The starting design is a 92-residue minibinder that lays two helices across the strands and adjoining loops of its target, a bacterial spore germination immunoglobulin-like domain-containing protein from Gemmata.

Target sequence: MPTPWITISQPTNGATVARSFTVSGKCEATVTSSQISVVLKDSGGATVATGALVTAVSGDWYSNISATQAYTGASVVATVSGTASDSVGSLTVS

Starting design: MSMKEKKKIKREMEKAMDEMVKMFKKEEDKILKMHAKMKEMAKRLEEAGEKELAEELRKLADKIAKSMLYGMFQELADHEDMMYDFMDKLMQ

Here is the predicted structure of the unmutated complex.
């Protein structure tokens, strides 16, 4: 079994995003949609939104985050099966 | 128009957004089913000795599904954002 890994390609650290935005990136080729979790965290580290749709196809993955309000200093965290993760921070959601 | 009526419209728009997300989830399912069918066709080619064509079809299946999914997620985000912008204007 290959060791799972995941990276976030979009958004990038420091980006300004809309309240609804796409999160996408790369992962180990056998990772499935159900293994990926994507969350938005506020500046204090609390989860404030979870990606309702997550899809992975052969090492590319996509999700959508829908936030109900603006945030500064936010971060997005993508996780595979609770073991491998990546994050991008310093996001402005507006 | 009264604030009560505006709040009712806002709630109805939020319900419409939920329905839109469900429509995108159904589209996602259709894209993944097409992708799986193309992979099954590639398996049939490989079993028939057409190994090069099988690999080409697998790559094509991935390329089409990824392109369609990329576009789908971009449209979902754009549509939700437009609906949020309208709800903000409504409640001003």
């Amino acid at each position: 079994m290959p060791t799972p890994w995941i990276t976030i390609s979009q958004p990038t650290n420091g980006a300004t995003v809309a309240r609804s935005f796409t999160v996408s990136g790369k992962c180990e080729a056998t990772v499935t949609s159900s293994q990926i979790s994507v969350v938005l965290k506020d500046s204090g580290g609390a989860t404030v939104a979870t990606g309702a749709l997550v899809t992975a196809v052969s090492g590319d993955w996509y999700s959508n985050i829908s936030a109900t309000q603006a945030y500064t200093g936010a971060s997005v965290v993508a996780t595979v099966s609770g073991t491998a993760s990546d994050s991008v921070g310093s996001l402005t959601v507006s | 128009m009264s604030m009560k009526e505006k709040k009712k419209i806002k709630r109805e728009m939020e319900k419409a957004m939920d329905e839109m997300v469900k429509m995108f989830k159904k589209e996602e399912d259709k894209i993944l089913k097409m992708h799986a069918k193309m992979k099954e066709m590639a398996k049939r080619l490989e079993e028939a000795g057409e190994k090069e064509l099988a690999e080409e079809l697998r790559k094509l299946a991935d390329k089409i599904a990824k392109s369609m999914l990329y576009g789908m997620f971009q449209e979902l985000a754009d549509h939700e954002d437009m609906m949020y912008d309208f709800m903000d204007k409504l409640m001003q």

Structures and outcomes alike come from computer predictions of the interface, and none has been confirmed by experiment.

Binder helix 1 runs past target L53, T55 and V57. Helix 2 supplies most of the interface, with F73 at its center and salt bridges at either end, from binder K66 to target D60 and from binder D85 and D88 to target R19. All mutations are in the binder, and each design is built from and compared with the reference, the best design so far.

## Design 1: R44K

R44, in helix 1, has no lasting contact with the target. R44K is predicted to be equivalent to the starting design, which remains the reference. The lysine keeps the positive charge and likewise stays off the interface.

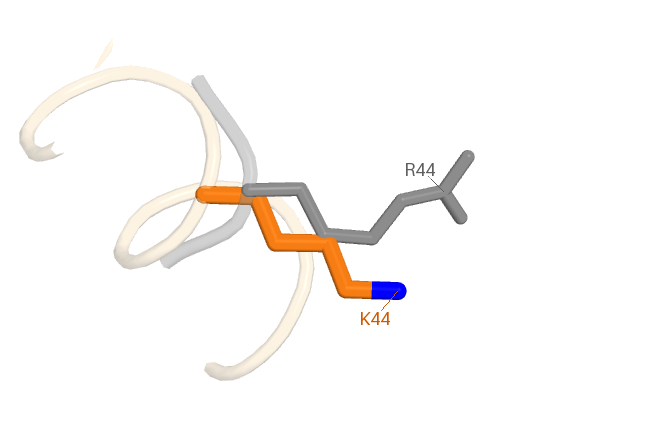
R44K has no target residue near enough to draw; close-ups show old side chains in gray, new ones in orange and target residues in blue. Only one of the repeated predictions is pictured each time, with dashes for its possible hydrogen bonds; the text goes by what most predictions agree on, which may be fewer bonds.

## Design 2: A77S

A77, in helix 2, rests against target F21. Calculations indicate that A77S favors complex formation, and it becomes the reference. The serine still meets F21 and hydrogen-bonds to target T22 and N64, while its backbone bonds to target S20. A small hydroxyl probably suits this polar patch because it finds partners without adding much bulk.

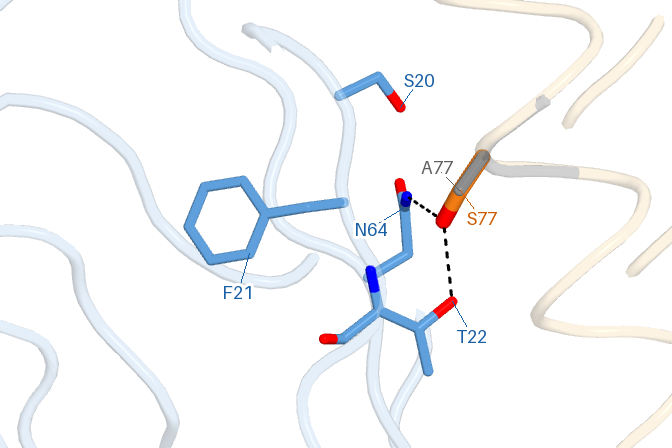
A77S beside target S20, F21, T22 and N64.

## Design 3: E28H/F73T

Binder E28 touches target L53 and hydrogen-bonds to T55, while F73 spreads across target L53, T55, Y62, S63 and N64. The E28H/F73T variant is predicted to bind about as tightly as the reference and is not kept. H28 preserves the bond to T55. T73 retains a backbone bond to target T22 and rests against T22, S63 and N64, suggesting that the aromatic ring is dispensable.

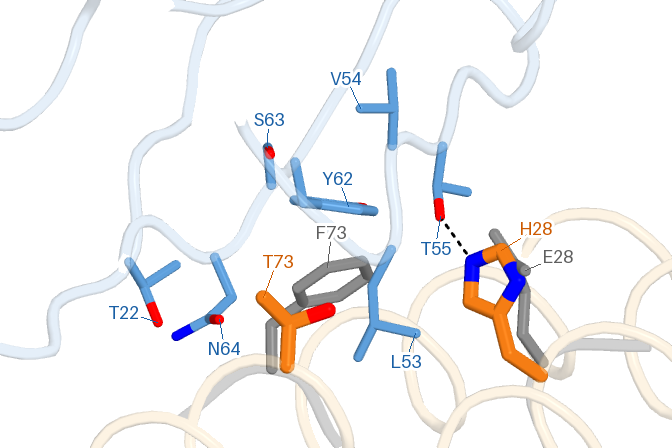
E28H/F73T with target T22, L53 to T55 and Y62 to N64.

## Design 4: E28Y/L32E/S77Y

Binder E28 and L32 both meet target T55, and S77 bonds to target S20, T22 and N64. Against the reference, predicted binding of E28Y/L32E/S77Y is far weaker, and the design is dropped. The binder cannot be placed reliably, so its contacts are unknown. Tyrosine may crowd position 77, but the other mutations could also be responsible.

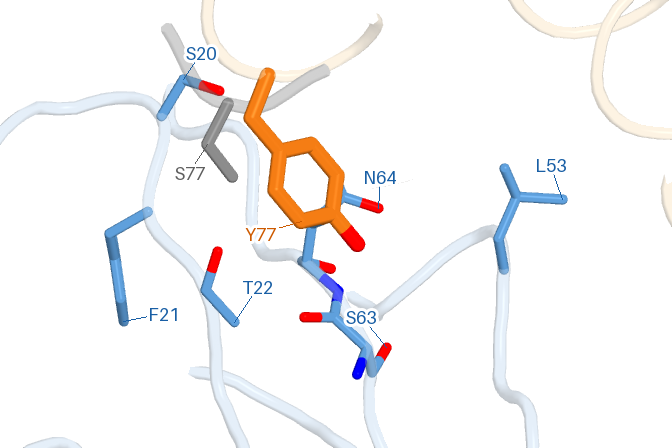
S77Y among target S20, F21, T22, L53, S63 and N64.

## Design 5: L32Q

L32, in helix 1, leans on target T55. Calculations indicate that L32Q is neutral toward complex formation, so leucine stays. The glutamine instead hydrogen-bonds to the backbone of target A56, apparently an even trade of packing for a polar contact.

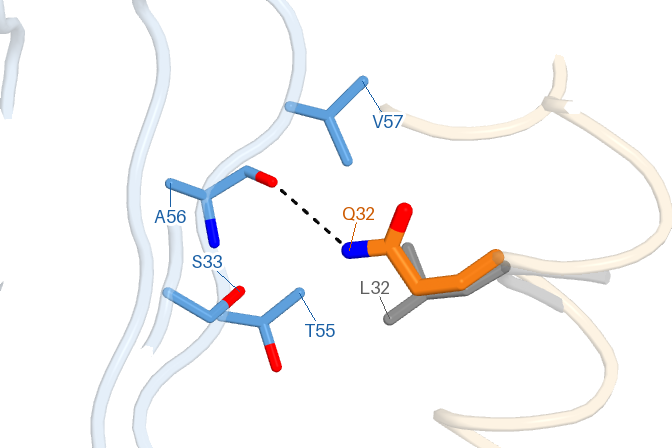
L32Q near target S33, T55, A56 and V57.

## Design 6: D62H/F73R

Binder D62 hydrogen-bonds to target S58, and F73 covers the patch around target L53 and Y62. The D62H/F73R variant is predicted to bind far less tightly than the reference and is discarded. No dependable binding geometry emerges. Burying a charge at central position 73 is a plausible cost, though it cannot be separated from D62H.

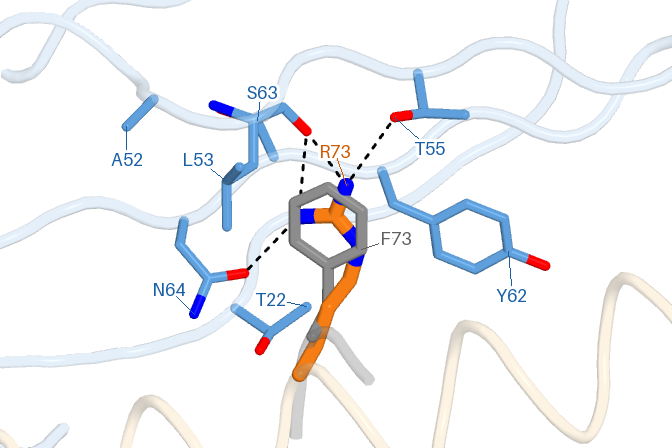
F73R with target T22, A52, L53, T55 and Y62 to N64.

## Design 7: D18K/S77A/D81N

Binder D18 makes no stable target contact, S77 holds its hydrogen bonds around target T22, and D81 touches target A18. Against the reference, predicted binding of D18K/S77A/D81N is stronger, and all three mutations carry forward.

K18 remains off the interface, and the restored A77 gives up the serine's bonds. N81 lies against target S20 and bonds to its backbone, while binder E80 gains a bond to target S66. Unlike aspartate, asparagine can donate a hydrogen bond, which may help here, although no mutation's share is isolated.

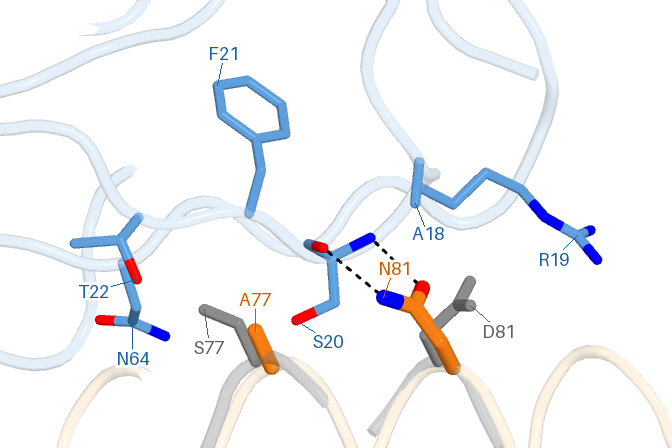
S77A/D81N along target A18 to T22 and N64.

## Design 8: E28Q

E28 touches and hydrogen-bonds to target T55. Calculations indicate that E28Q neither favors nor disfavors complex formation, and the reference stands. Glutamine keeps these contacts and adds a bond to the backbone of target V54. Neither the negative charge nor the extra bond seems to matter much.

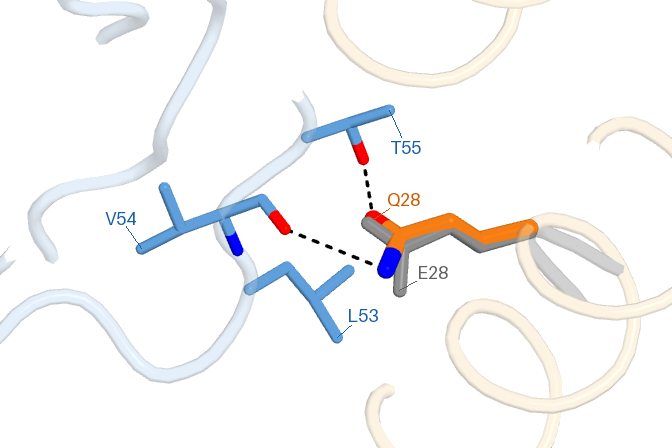
E28Q facing target L53, V54 and T55.

## Design 9: F24Q/A61T/F73A

Binder F24 grazes target L53, A61 has no regular partner, and F73 spans the central strands. The F24Q/A61T/F73A variant is expected to bind about as tightly as the reference and is set aside. A73 loses the ring's packing but has backbone bonds to target T22 and N64, while Q24 settles against L53. These and other new contacts, including binder K39 with target S58, may compensate.

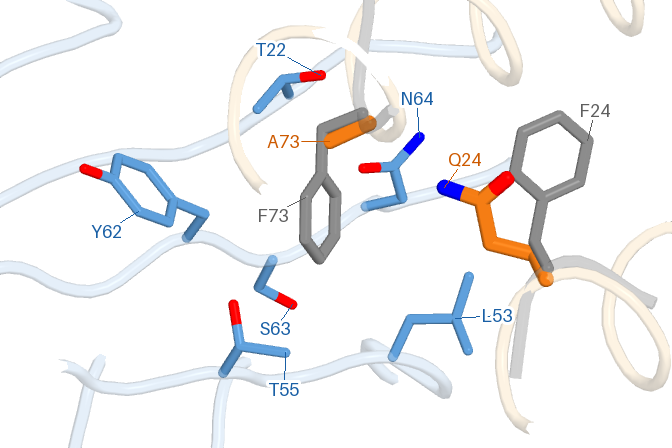
F24Q/F73A with target T22, L53, T55 and Y62 to N64.

## Design 10: F24M/K66Y/E80H

Binder F24 skims target L53, K66 forms the salt bridge with target D60, and E80 bonds to target S20 and S66. Against the reference, computed binding of F24M/K66Y/E80H is far weaker, so none is kept.

M24 remains marginal. Y66 lies against target D60 and Y62 without a salt bridge, and H80 bonds to S66 but no longer to S20. Binder Y84 also loses its bond to target S66. Polar losses at both ends of the interface may explain the drop.

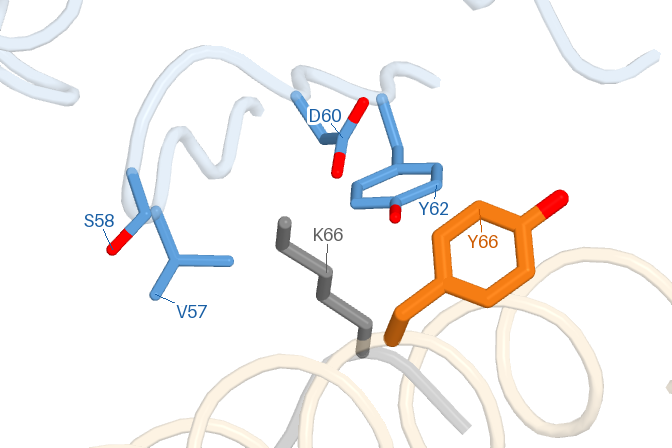
K66Y beside target V57, S58, D60 and Y62.

## Design 11: V21Y/M72Q/E80S

Binder V21 and M72 only brush target L53, whereas E80 links target S20 and S66. Calculations indicate that V21Y/M72Q/E80S disfavors complex formation, and it is dropped. Y21 gains bonds to target N64 and S66, Q72 has no lasting contact, and S80 loses both glutamate bonds. Serine is probably too short, though its effect is not isolated.

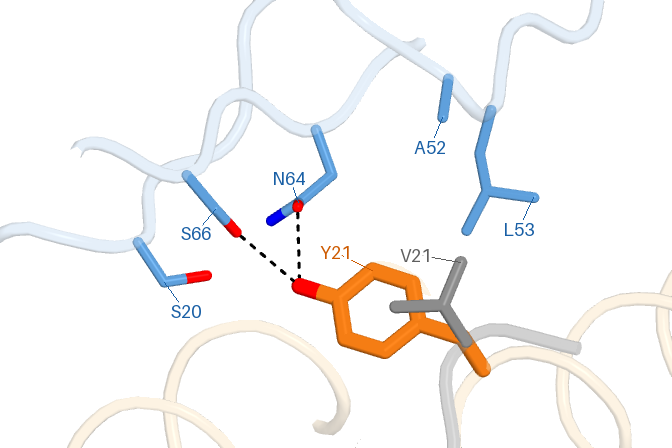
V21Y with target S20, A52, L53, N64 and S66.

## Design 12: D62G/Y70F/E80A

Binder D62 bonds to target S58 and E80 to target S20 and S66, while Y70 has no persistent contact in the reference. The D62G/Y70F/E80A variant is predicted to bind far less tightly and is rejected. F70 meets target Y62, but G62 and A80 forfeit the bonds to the serines. Those losses are a likely cause, and glycine may also loosen the helix.

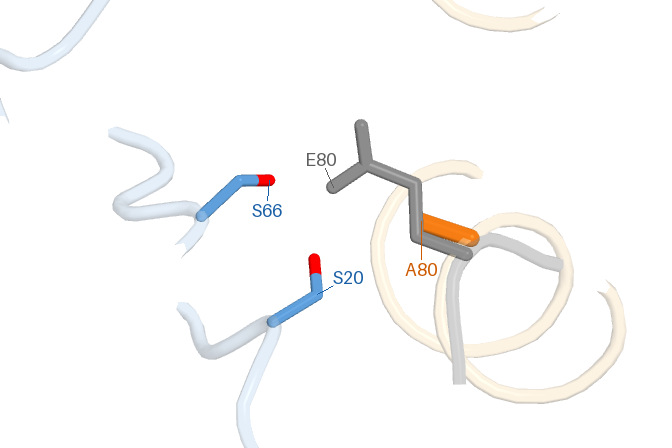
E80A opposite target S20 and S66.

## Design 13: N81Q

N81 sits against target S20 and bonds to its backbone. Against the reference, predicted binding of N81Q is far weaker, so asparagine stays. Glutamine touches target A18 and bonds to the backbones of R19 and S20, so the contacts do not explain the loss. Its extra methylene may impose a strained fit.

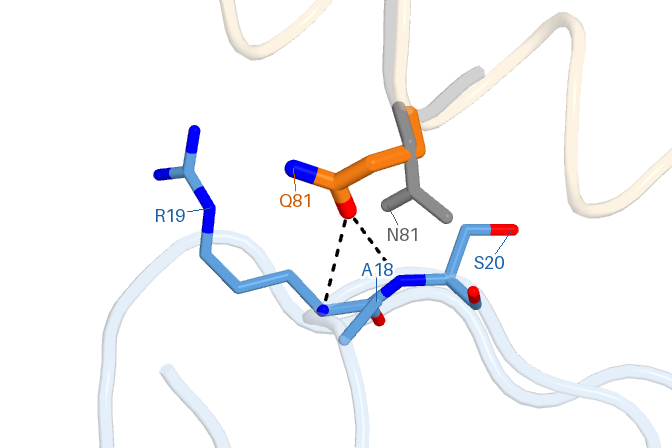
N81Q beside target A18, R19 and S20.

## Design 14: D62N/E80S

Binder D62 and E80 engage target serines at opposite ends of the site. Calculations indicate that D62N/E80S disfavors complex formation, and the reference holds. N62 preserves the bond to target S58, whereas S80 hardly reaches target S20 and loses S66. Shortening residue 80 is therefore the likelier cause.

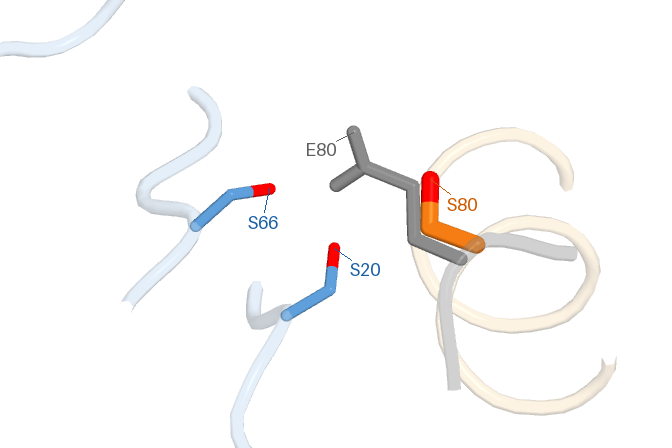
E80S opposite target S20 and S66.

## Design 15: K25A/E28K

In helix 1, K25 lies against target L53, and E28 bonds to target T55. The K25A/E28K variant is predicted to bind more tightly than the reference and replaces it. A25 scarcely meets L53, K28 touches T55 without a hydrogen bond, and binder D85 regains its salt bridge to target R19. The local contacts do not explain the gain, and neither mutation can be credited alone.

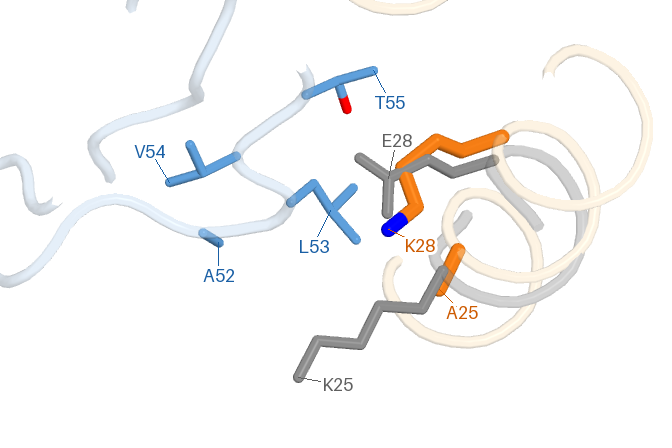
K25A/E28K along target A52, L53, V54 and T55.

## Design 16: A25K/K28E/L76M

Binder A25 grazes target L53, K28 touches T55, and L76 rests on N64. Against the reference, modelled binding of A25K/K28E/L76M is weaker, and it is not adopted. K25 and E28 recover their earlier contacts, and binder D85 loses its bridge to target R19. Because M76 still meets N64, the two reversions probably account for the decline.

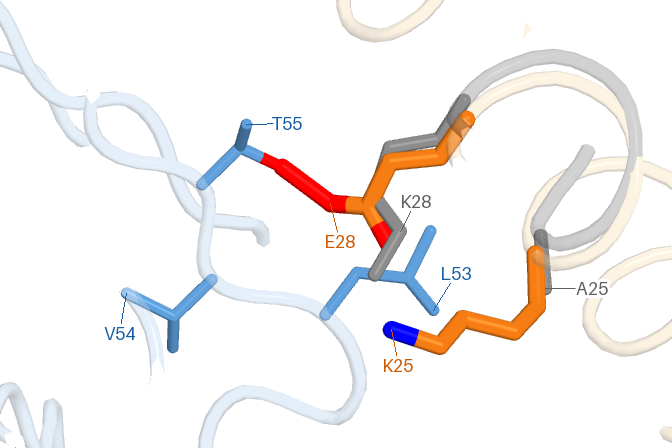
A25K/K28E along target L53, V54 and T55.

## Design 17: Y84F

Y84 lies against target R19 and hydrogen-bonds to target S66. Calculations indicate that Y84F is neutral toward complex formation, so tyrosine stays. Phenylalanine keeps the R19 contact without the bond, suggesting that the hydroxyl contributes little.

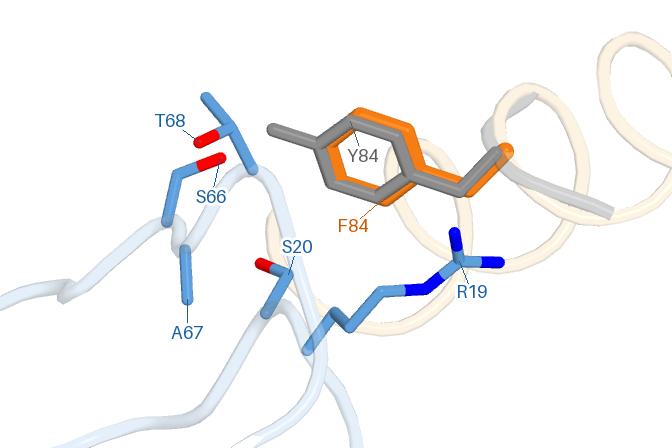
Y84F among target R19, S20, S66, A67 and T68.

## What the target favors

Design 15 is the best overall, with predicted binding far stronger than at the start. It carries D18K/K25A/E28K/D81N, position 77 having returned to alanine.

Final design: MSMKEKKKIKREMEKAMKEMVKMFAKEKDKILKMHAKMKEMAKRLEEAGEKELAEELRKLADKIAKSMLYGMFQELADHENMMYDFMDKLMQ

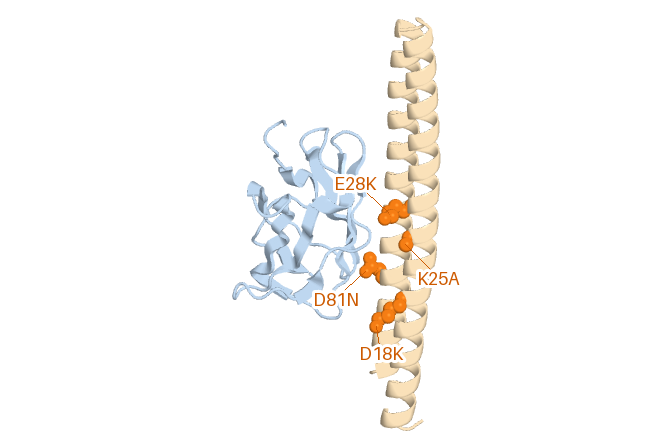
The final complex, with the target pale blue, the binder pale orange and side chains that differ from the start as orange spheres.

The predictions favor polar side chains of well-matched length where helix 2 meets target S20 and S66. Asparagine at binder position 81 is the clearest case, since even glutamine fares far worse. Glutamate is preferred at 80, where every replacement accompanies a loss, though always alongside other mutations. Position 77 suits a small residue, alanine or serine.

The favored design also pairs binder K66 with target D60, D62 with target S58, and D85 and D88 with target R19, although none of these pairings is tested alone. On helix 1, the predictions prefer A25 together with K28.

Elsewhere the binder has latitude. Position 84 accepts tyrosine or phenylalanine, 32 accepts leucine or glutamine, and 73, despite its broad contacts, tolerates threonine or alanine in the combinations tried. The predictions argue against lengthening residue 81 or shortening residue 80 and, more tentatively, against bulk at 77, arginine at 73, and losing the polar contacts at 62 and 66.